A leucine on a helix, flanked by two asparagines, marked the site on the SRCR domain of human scavenger receptor cysteine-rich type 1 protein M160. Variants of an antibody Fv were ranked against this target, each compared with the best so far, the baseline. All structures and binding effects were computed, not measured, and could be mistaken.

Target: LRLVDGNNSCSGRVEVKFQERWGTICDDGWNLNTAAVVCRQLGCPSSFISSGVVNSPAVLRPIWLDDILCQGNELALWNCRHRGWGNHDCSHNEDVTLTCY

Starting Fv: VH: QVQLVQSGAEVKKPGASVKVSCKAFGYTFTRYDIHWVRQAPGQGLEWVGWITKKGRFTNYAQKFQGRVTMTRDTSISTAYMELSRLRSDDTAVYYCARLRFPYNTLDIWGQGTMVTVSS VL: DIQMTQSPSSVSASVGDRVTIACRASESIFNGLNWYQQRPGKAPQLLIYADSNLQSGVPSRFSGSGSGTDFTLTINSLQPEDFATYYCQQFKGYVMTFGGGTKLEIK

The two are predicted to dock like this:
């Protein structure tokens, strides 16, 4: 789990590593509960969370997670409910971004 | 303009079912969750349940478990709430509302559907 | 489920007054406390989101504050159109809950 292309290590596009490849997360199902799990898992501040989507360049990066539903108390993002790794109906214009404050 | 338009008022007898529709206009329906909220006459707002953007997940308030079903038809941008085994205390205005990412806000509400259950 | 307690349940005030409405959550909530205004006979309308942010088109006399379990809606210089019922709301753990409402009446 990492945040990339942001201003610091607690800002940017959300990526997870699976089978030795970094991939993105689709915004389907994404909400503040899910964002809070990411901020906490990364050891980032969480007094306020800003989240959105980015239109990533057309790249060969996989979309790893879709329909992520978190209660908010999970220790890791992949412990939340999801469709299974690599299963999605998304495009990279739905890649989630996050800033933990 | 972004709006949610609900089906018309219903009058039902106890034990019957009602299905309320909620049609979306002016936005991409599959990008937003739909919540259902009811309000009995003179009372506050009561959450009934929720269905996710593409309809793969639902959750209902405990008091409605086993009596409510929420569905959506993405081909016609319409969400549905069906409440069965109606009782007189189900008399209320039923609202649909969309959830705005990421802050869990209900930013657009339907006009409401009055459901009257009378014996 | 997180219980939301609003106080007062009703308040009488005059045009031009400053009014505060309190909302307390039964456990800490994060960036998820929203406020709605409901005029008689109308659907609720979003007023404040994420604790303190004004929804587009909402007058600046409205403000939200608070964090954790204790939140406040403030209306400065009350106007005639502000006489309505106000609800706080949260959505955590796949369950949404509303406060009981605060009815604001003209004195």
């Amino acid at each position: 789990l990492r945040l990339v292309d942001g201003n610091n290590s607690c800002s940017g596009r959300v990526e997870v590593k699976f089978q030795e490849r970094w991939g993105t997360i689709c915004d389907d199902g994404w909400n503040l509960n899910t964002a809070a799990v990411v901020c906490r898992q990364l050891g980032c501040p969480s007094s306020f969370i800003s989240s959105g989507v980015v239109n990533s360049p057309a790249v060969l990066r996989p979309i790893w997670l879709d329909d992520i539903l978190c209660q908010g108390n999970e220790l890791a993002l992949w412990n939340c409910r999801h469709r299974g790794w690599g299963n999605h109906d998304c495009s990279h214009n739905e890649d989630v971004t996050l800033t933990c404050y | 303009q972004v709006q949610l338009v609900q089906s018309g008022a219903e009058v039902k007898k106890p034990g019957a079912s009602v299905k309320v529709s909620c049609k979306a206009f002016g936005y991409t329906f599959t990008r937003y969750d739909i919540h259902w909220v009811r309000q009995a006459p003179g009372q506050g707002l009561e959450w009934v349940g929720w269905i996710t953007k593409k309809g793969r997940f639902t959750n209902y308030a405990q008091k409605f478990q086993g009596r409510v079903t929420m569905t959506r038809d993405t081909s016609i941008s319409t969400a549905y709430m069906e409440l069965s085994r109606l009782r007189s205390d189900d008399t209320a205005v039923y609202y649909c509302a969309r959830l705005r990412f990421p802050y869990n806000t209900l930013d657009i509400w339907g006009q409401g559907t009055m459901v009257t259950v009378s014996s | 489920d997180i219980q939301m307690t609003q106080s007062p349940s009703s308040v009488s005030a005059s045009v031009g007054d400053r009014v505060t409405i309190a909302c307390r959550a039964s456990e800490s909530i994060f960036n998820g406390l929203n406020w709605y205004q409901q005029r008689p006979g109308k659907a609720p309308q979003l007023l404040i989101y994420a604790d303190s942010n004004l929804q587009s088109g909402v007058p600046s006399r409205f403000s939200g504050s608070g964090s954790g379990t204790d939140f406040t809606l403030t209306i400065n210089s009350l106007q005639p159109e502000d006489f309505a019922t106000y609800y706080c709301q949260q959505f955590k753990g796949y369950v949404m809950t509303f406060g009981g409402g605060t009815k604001l009446e003209i004195k």

HC and LC denote the binder's heavy and light chains, each numbered sequentially rather than by an antibody scheme.

The first design made the edit HC K54H in CDR-H2. The starting Fv had no reliable pose, so the lysine's contacts were unknown. The predicted direction for binding was downward, and the start remained the baseline. The variant could not be placed reliably either, leaving no contacts to explain the drop.

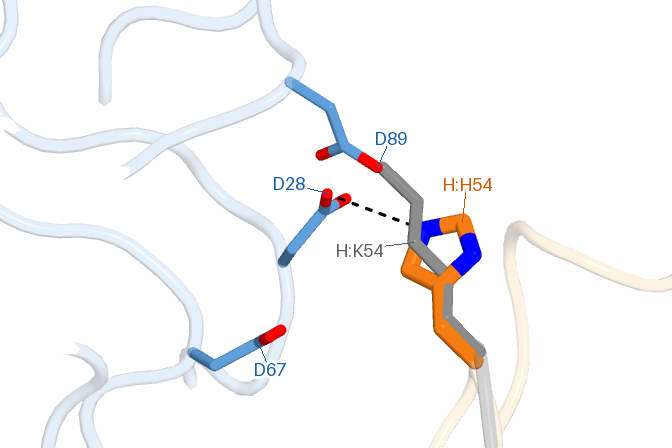
HC K54H near target D28, D67 and D89, with the old side chain gray, the new one orange and target residues blue. Here and below, any dashes link polar atoms that lie close in one sampled model; a bond that most other predictions lack is treated as absent in the text.

The next design paired HC K53R in CDR-H2 with HC P102Y in CDR-H3, again without known prior contacts. Once both were introduced, the Fv became a far tighter predicted binder and the new baseline. HC R53 hydrogen-bonded to the backbone of target D27 and W30 and lay against D28 and G29, while HC Y102 rested on target S51 and G52. Either anchor may have settled the pose.

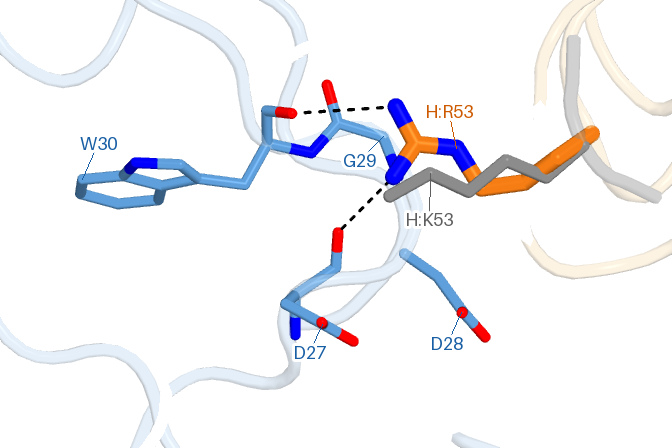
HC K53R beside target D27, D28, G29 and W30.

HC F101P then came with LC F30I and LC N31I in CDR-L1. HC F101 had contacted target W30 and N31 and shared a backbone hydrogen bond with L32. LC F30 had grazed target L32 and S46, while LC N31 had touched target L32 and F48 and bonded to the I49 backbone. The trio was expected to strengthen the complex and was carried forward. HC P101 made no steady contact in this model, LC I30 brushed target S46, and LC I31 met target L32 and I49. Proline may have stiffened CDR-H3, but no single edit could be credited.

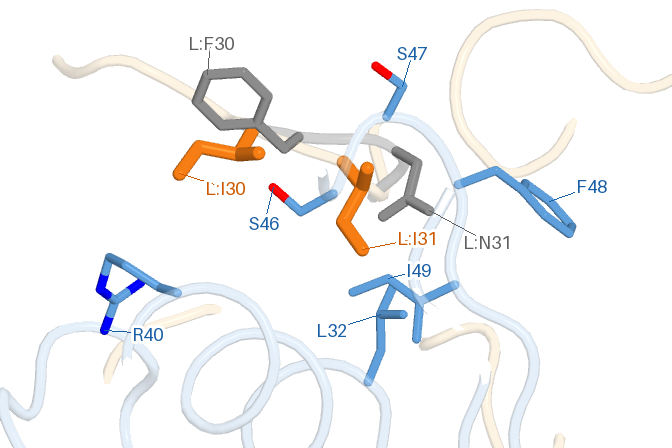
LC N31I and LC F30I near target L32, S46 and I49, with the old binder overlaid on the new pose.

HC Y103I and LC I31V replaced a tyrosine lying on target F48 and an isoleucine against target L32 and I49. Predicted binding moved downward, and both edits were dropped. HC I103 only skimmed target L32, while LC V31 contacted target L32 and N33. The smaller side chains probably covered the target's hydrophobic strand less well.

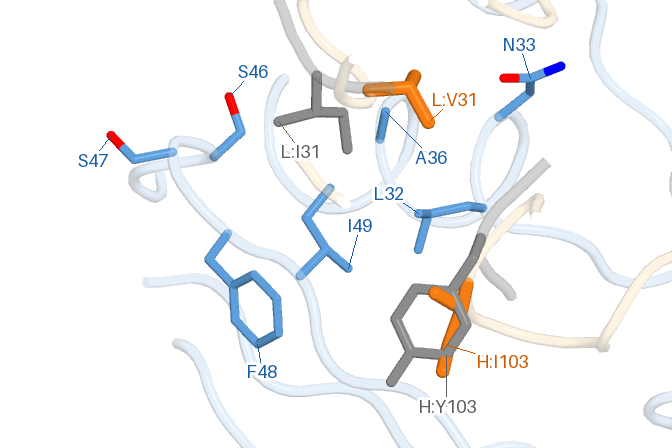
LC I31V and HC Y103I near target L32, N33, F48 and I49.

LC I31N alone put asparagine back where isoleucine had met target L32 and I49. With it, the modelled binder was neither tighter nor weaker, so isoleucine stayed. LC N31 touched target L32 and F48, LC I30 settled against target S46 and S47, and HC R56 gained a backbone hydrogen bond with target R81. Apparently either side chain could serve here.

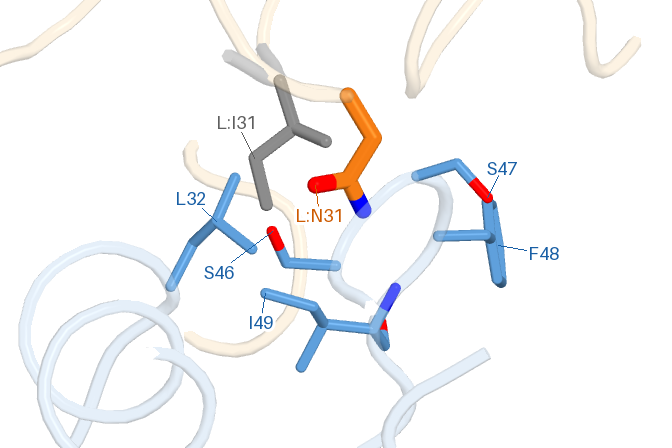
LC I31N beside target L32, F48 and I49.

HC F57Y added a hydroxyl to a CDR-H2 ring that rested on target L69 and R81. It was expected to weaken the complex greatly and was not kept. The tyrosine retained both contacts and also reached target D67. Burying a polar hydroxyl may have been costly, though the contacts alone did not explain so large a loss.

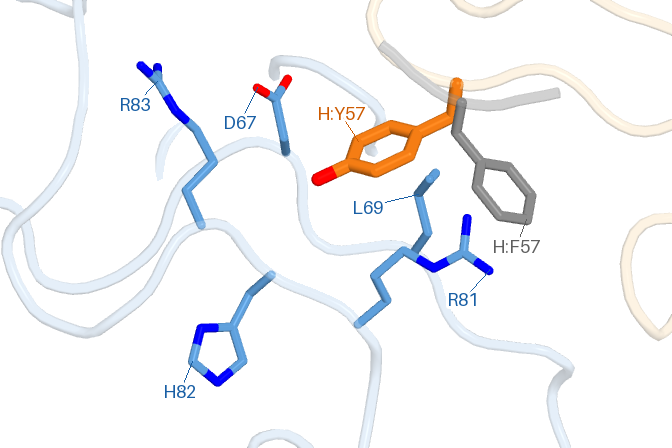
HC F57Y beside target D67, L69 and R81.

Another design combined HC F57R, HC Y102G and LC I31F. The old residues had touched, respectively, target L69 and R81; W30, S51 and G52; and L32 and I49. Computed binding went sharply downward, and the baseline stood. No dependable pose emerged. Losing aromatic packing was a plausible cause, as was crowding by the new LC ring.

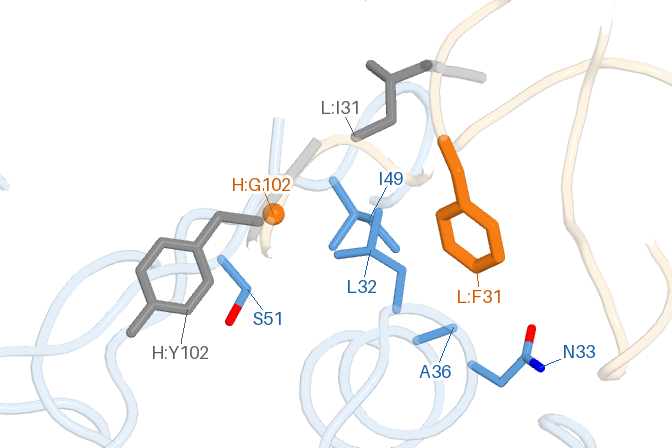
LC I31F and HC Y102G near target L32, I49 and S51, with the old binder overlaid on the new pose.

LC I30W enlarged a residue that had only grazed target S46. Once it was introduced, predicted affinity stayed about level, and the baseline was retained. The tryptophan reached target A36 and G72, and LC I31 and LC G93 picked up target N33. However, HC Y103 lost its packing against target F48, as did HC N104 against target L32, so gains and losses seemingly cancelled.

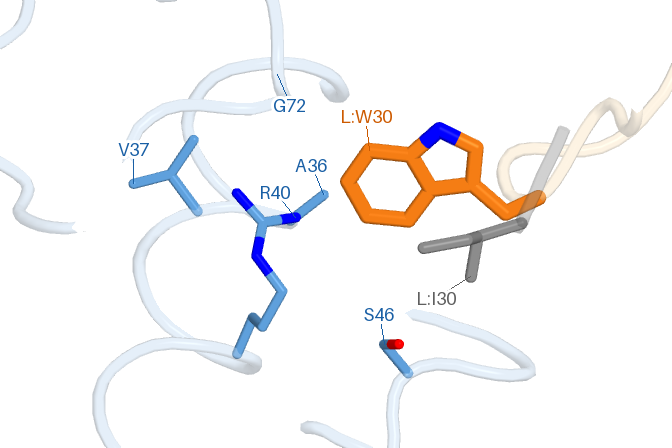
LC I30W near target A36, S46 and G72.

HC R53N arrived with LC F91T in CDR-L3. The arginine had touched target G29 and bonded to the W30 backbone, and the phenylalanine had made a backbone hydrogen bond with target N33. The pair was expected to weaken the complex severely and was discarded. The pose became uncertain. Asparagine was perhaps too short to reach the target loop, but the LC edit could also have contributed.

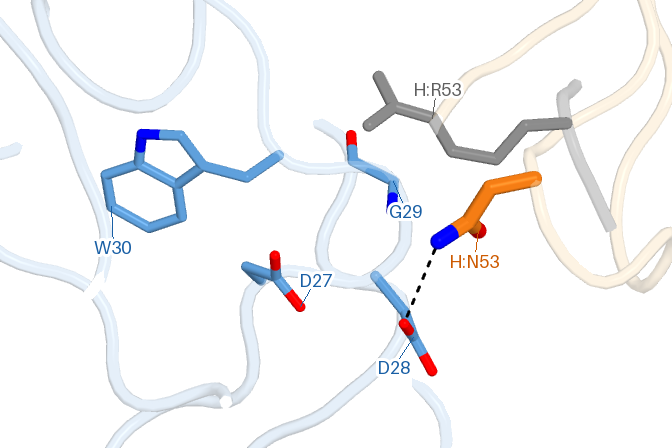
HC R53N near target D27, G29 and W30.

HC L99F changed a CDR-H3 residue with no steady hold on the target. The predicted direction was slightly upward, making this the baseline. The phenylalanine only brushed target N31, so the benefit may have come from supporting its own loop.

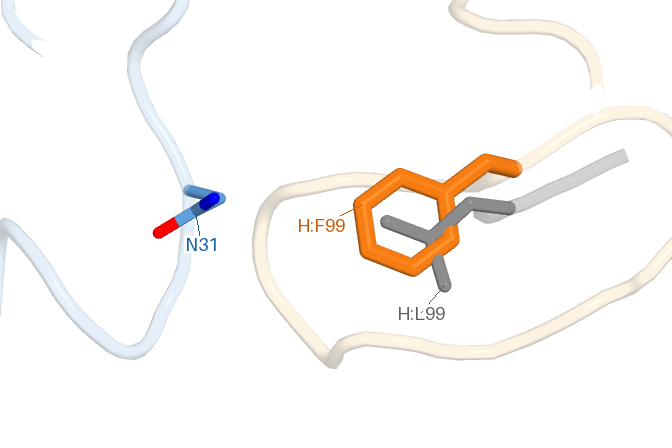
HC L99F beside target N31.

HC N104W replaced a CDR-H3 asparagine that had nestled against target L32, hydrogen-bonding to its backbone and to N33. With tryptophan there, the Fv became a far weaker predicted binder, and asparagine stayed. No trustworthy pose remained. The bulky ring probably could neither fit against the helix nor reproduce those bonds.

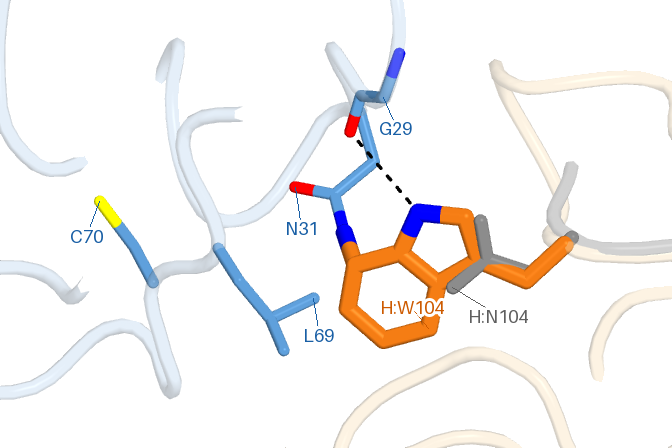
HC N104W near target G29, N31, L69 and C70, with the old binder overlaid on the new pose.

LC D51N neutralized a CDR-L2 aspartate that had no lasting target contact. It was expected to strengthen the complex slightly and joined the baseline. The asparagine made no lasting contact either, although LC K92 now touched target G72. Any benefit was presumably indirect.

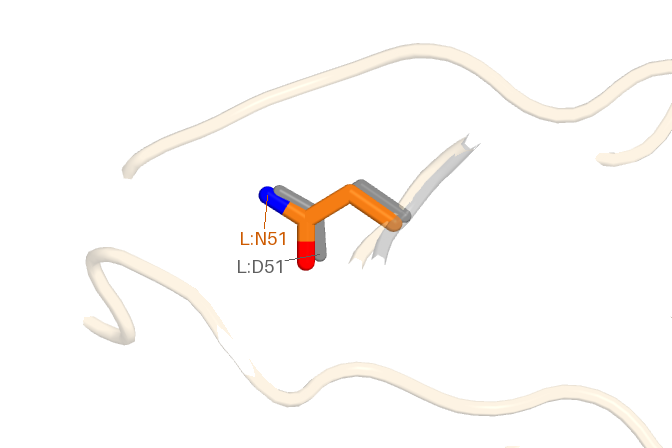
LC D51N, with no target residue close enough to draw.

HC R53K, HC F57Y and HC P101N followed together. In the baseline, the arginine had engaged target D27, G29 and W30, and the phenylalanine target L69 and R81. The proline by now touched target N31 and shared a backbone hydrogen bond with L32. Modelled binding headed steeply downward, and none was kept. HC K53 traded the bond to target W30 for a salt bridge with D28, HC Y57 met target D67 and L69, and HC N101 added target W30. HC K54 gained salt bridges with target D89 and E94, but contacts with target N33, F48 and G72 were lost elsewhere. The tyrosine, costly by itself earlier, was a likely contributor.

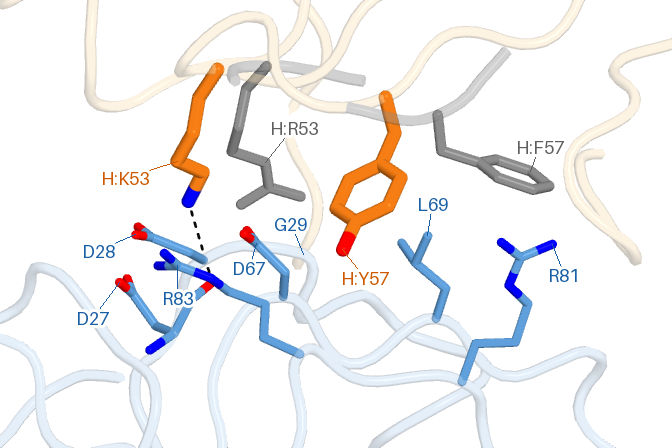
HC R53K and HC F57Y near target D27, D28, D67 and L69.

HC R53E was paired with LC Y94K. The arginine had bonded to the backbone of target D27 and W30, while the CDR-L3 tyrosine had lain along target L69, C70 and Q71, bonding to the L69 backbone. Once both were introduced, predicted binding became far weaker, and the baseline held. The Fv could not be placed with confidence. Repulsion between glutamate and target D27 and D28 was plausible, though that edit was not isolated.

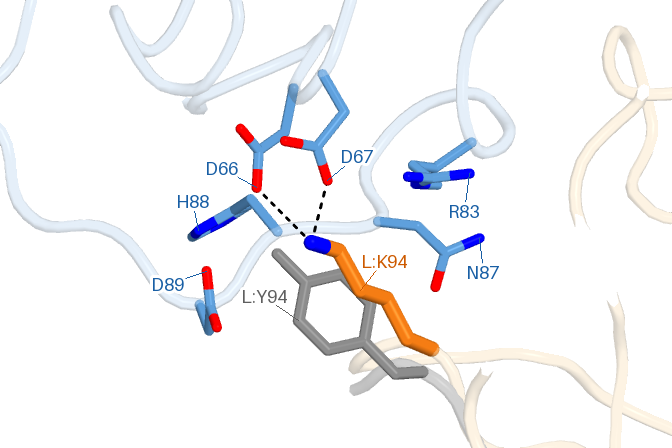
LC Y94K near target D66, D67, R83 and D89, with the old binder overlaid on the new pose.

HC N104R revisited the asparagine bonded to target L32 and N33. It was expected to weaken the complex greatly and was set aside. No reliable pose was found. Arginine, like tryptophan, can donate hydrogen bonds, which suggested that size and geometry mattered here.

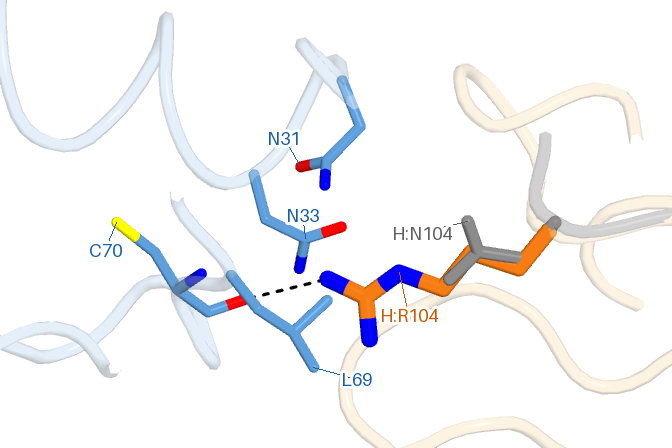
HC N104R near target N31, N33 and L69, with the old binder overlaid on the new pose.

HC R53K alone kept the positive charge of the residue that had held target D27, G29 and W30. The computed direction was slightly downward, so arginine stayed. Lysine kept the backbone bond to target D27 and formed salt bridges with D27 and D28, but lost G29 and W30. Elsewhere, further salt bridges appeared, while LC A50 left target F48. Charge pairing apparently did not quite replace arginine's ability to span backbone sites.

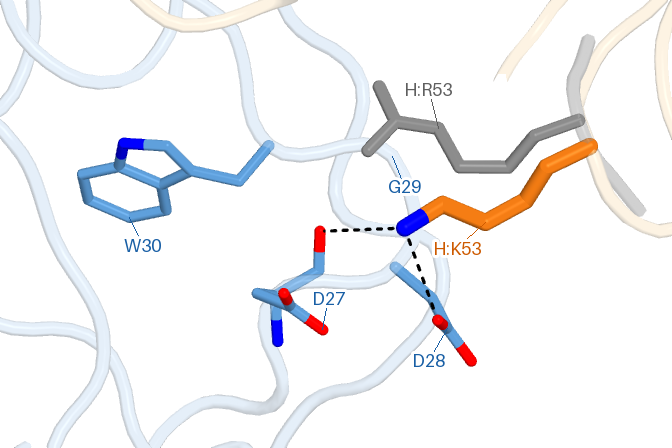
HC R53K beside target D27, D28, G29 and W30.

LC Y94N removed the ring that had lain along target L69, C70 and Q71. With this edit, the Fv was predicted to bind about as tightly as before, and tyrosine was retained. The asparagine still touched target L69 and hydrogen-bonded to N31, N33 and the C70 backbone. HC salt bridges shifted, and HC Y103 left target F48. New polar contacts may have offset the lost packing.

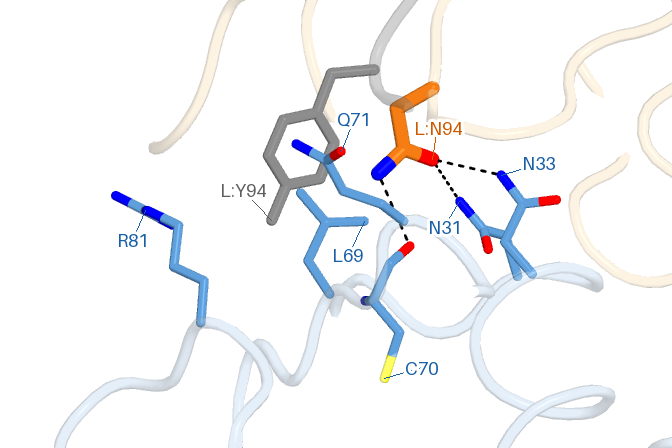
LC Y94N near target N31, N33, L69 and C70.

The best design overall carried HC K53R, L99F, F101P and P102Y with LC F30I, N31I and D51N. It had a confidently modelled interface and was predicted to bind far better than the start.

Final Fv: VH: QVQLVQSGAEVKKPGASVKVSCKAFGYTFTRYDIHWVRQAPGQGLEWVGWITRKGRFTNYAQKFQGRVTMTRDTSISTAYMELSRLRSDDTAVYYCARFRPYYNTLDIWGQGTMVTVSS VL: DIQMTQSPSSVSASVGDRVTIACRASESIIIGLNWYQQRPGKAPQLLIYANSNLQSGVPSRFSGSGSGTDFTLTINSLQPEDFATYYCQQFKGYVMTFGGGTKLEIK

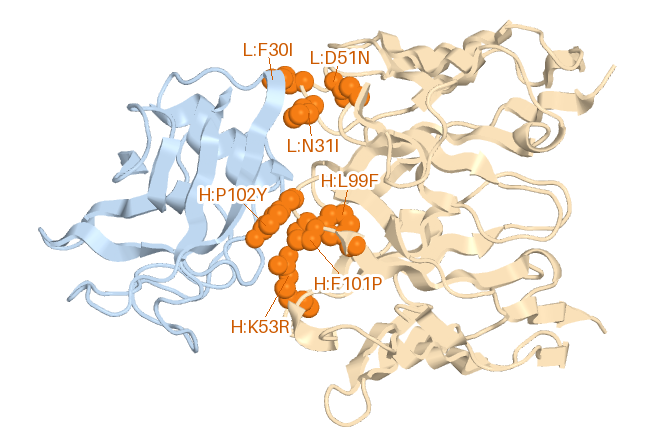
The whole final complex, with the target pale blue, the binder pale orange and side chains that differ from the start as orange spheres.

The predictions favored an interface carried largely by CDR-H2 and CDR-H3. They preferred arginine at HC 53, gripping the backbone of the target's acidic D27 to W30 loop, with lysine slightly behind. They also favored phenylalanine at HC 57 against target L69 and R81, and a compact asparagine at HC 104 against target L32 and N33. Tyrosines at HC 102, on target W30, S51 and G52, and at HC 103, on target F48, looked useful, although that evidence came only from combined edits. LC 30, 31 and 94 were more forgiving, each accepting quite different side chains.

The predictions argued against bulky residues at HC 104, a hydroxyl on the HC 57 ring and, less certainly, short or acidic residues at HC 53. On the whole, they favored close fit and hydrogen bonds to the target's backbone over additional salt bridges.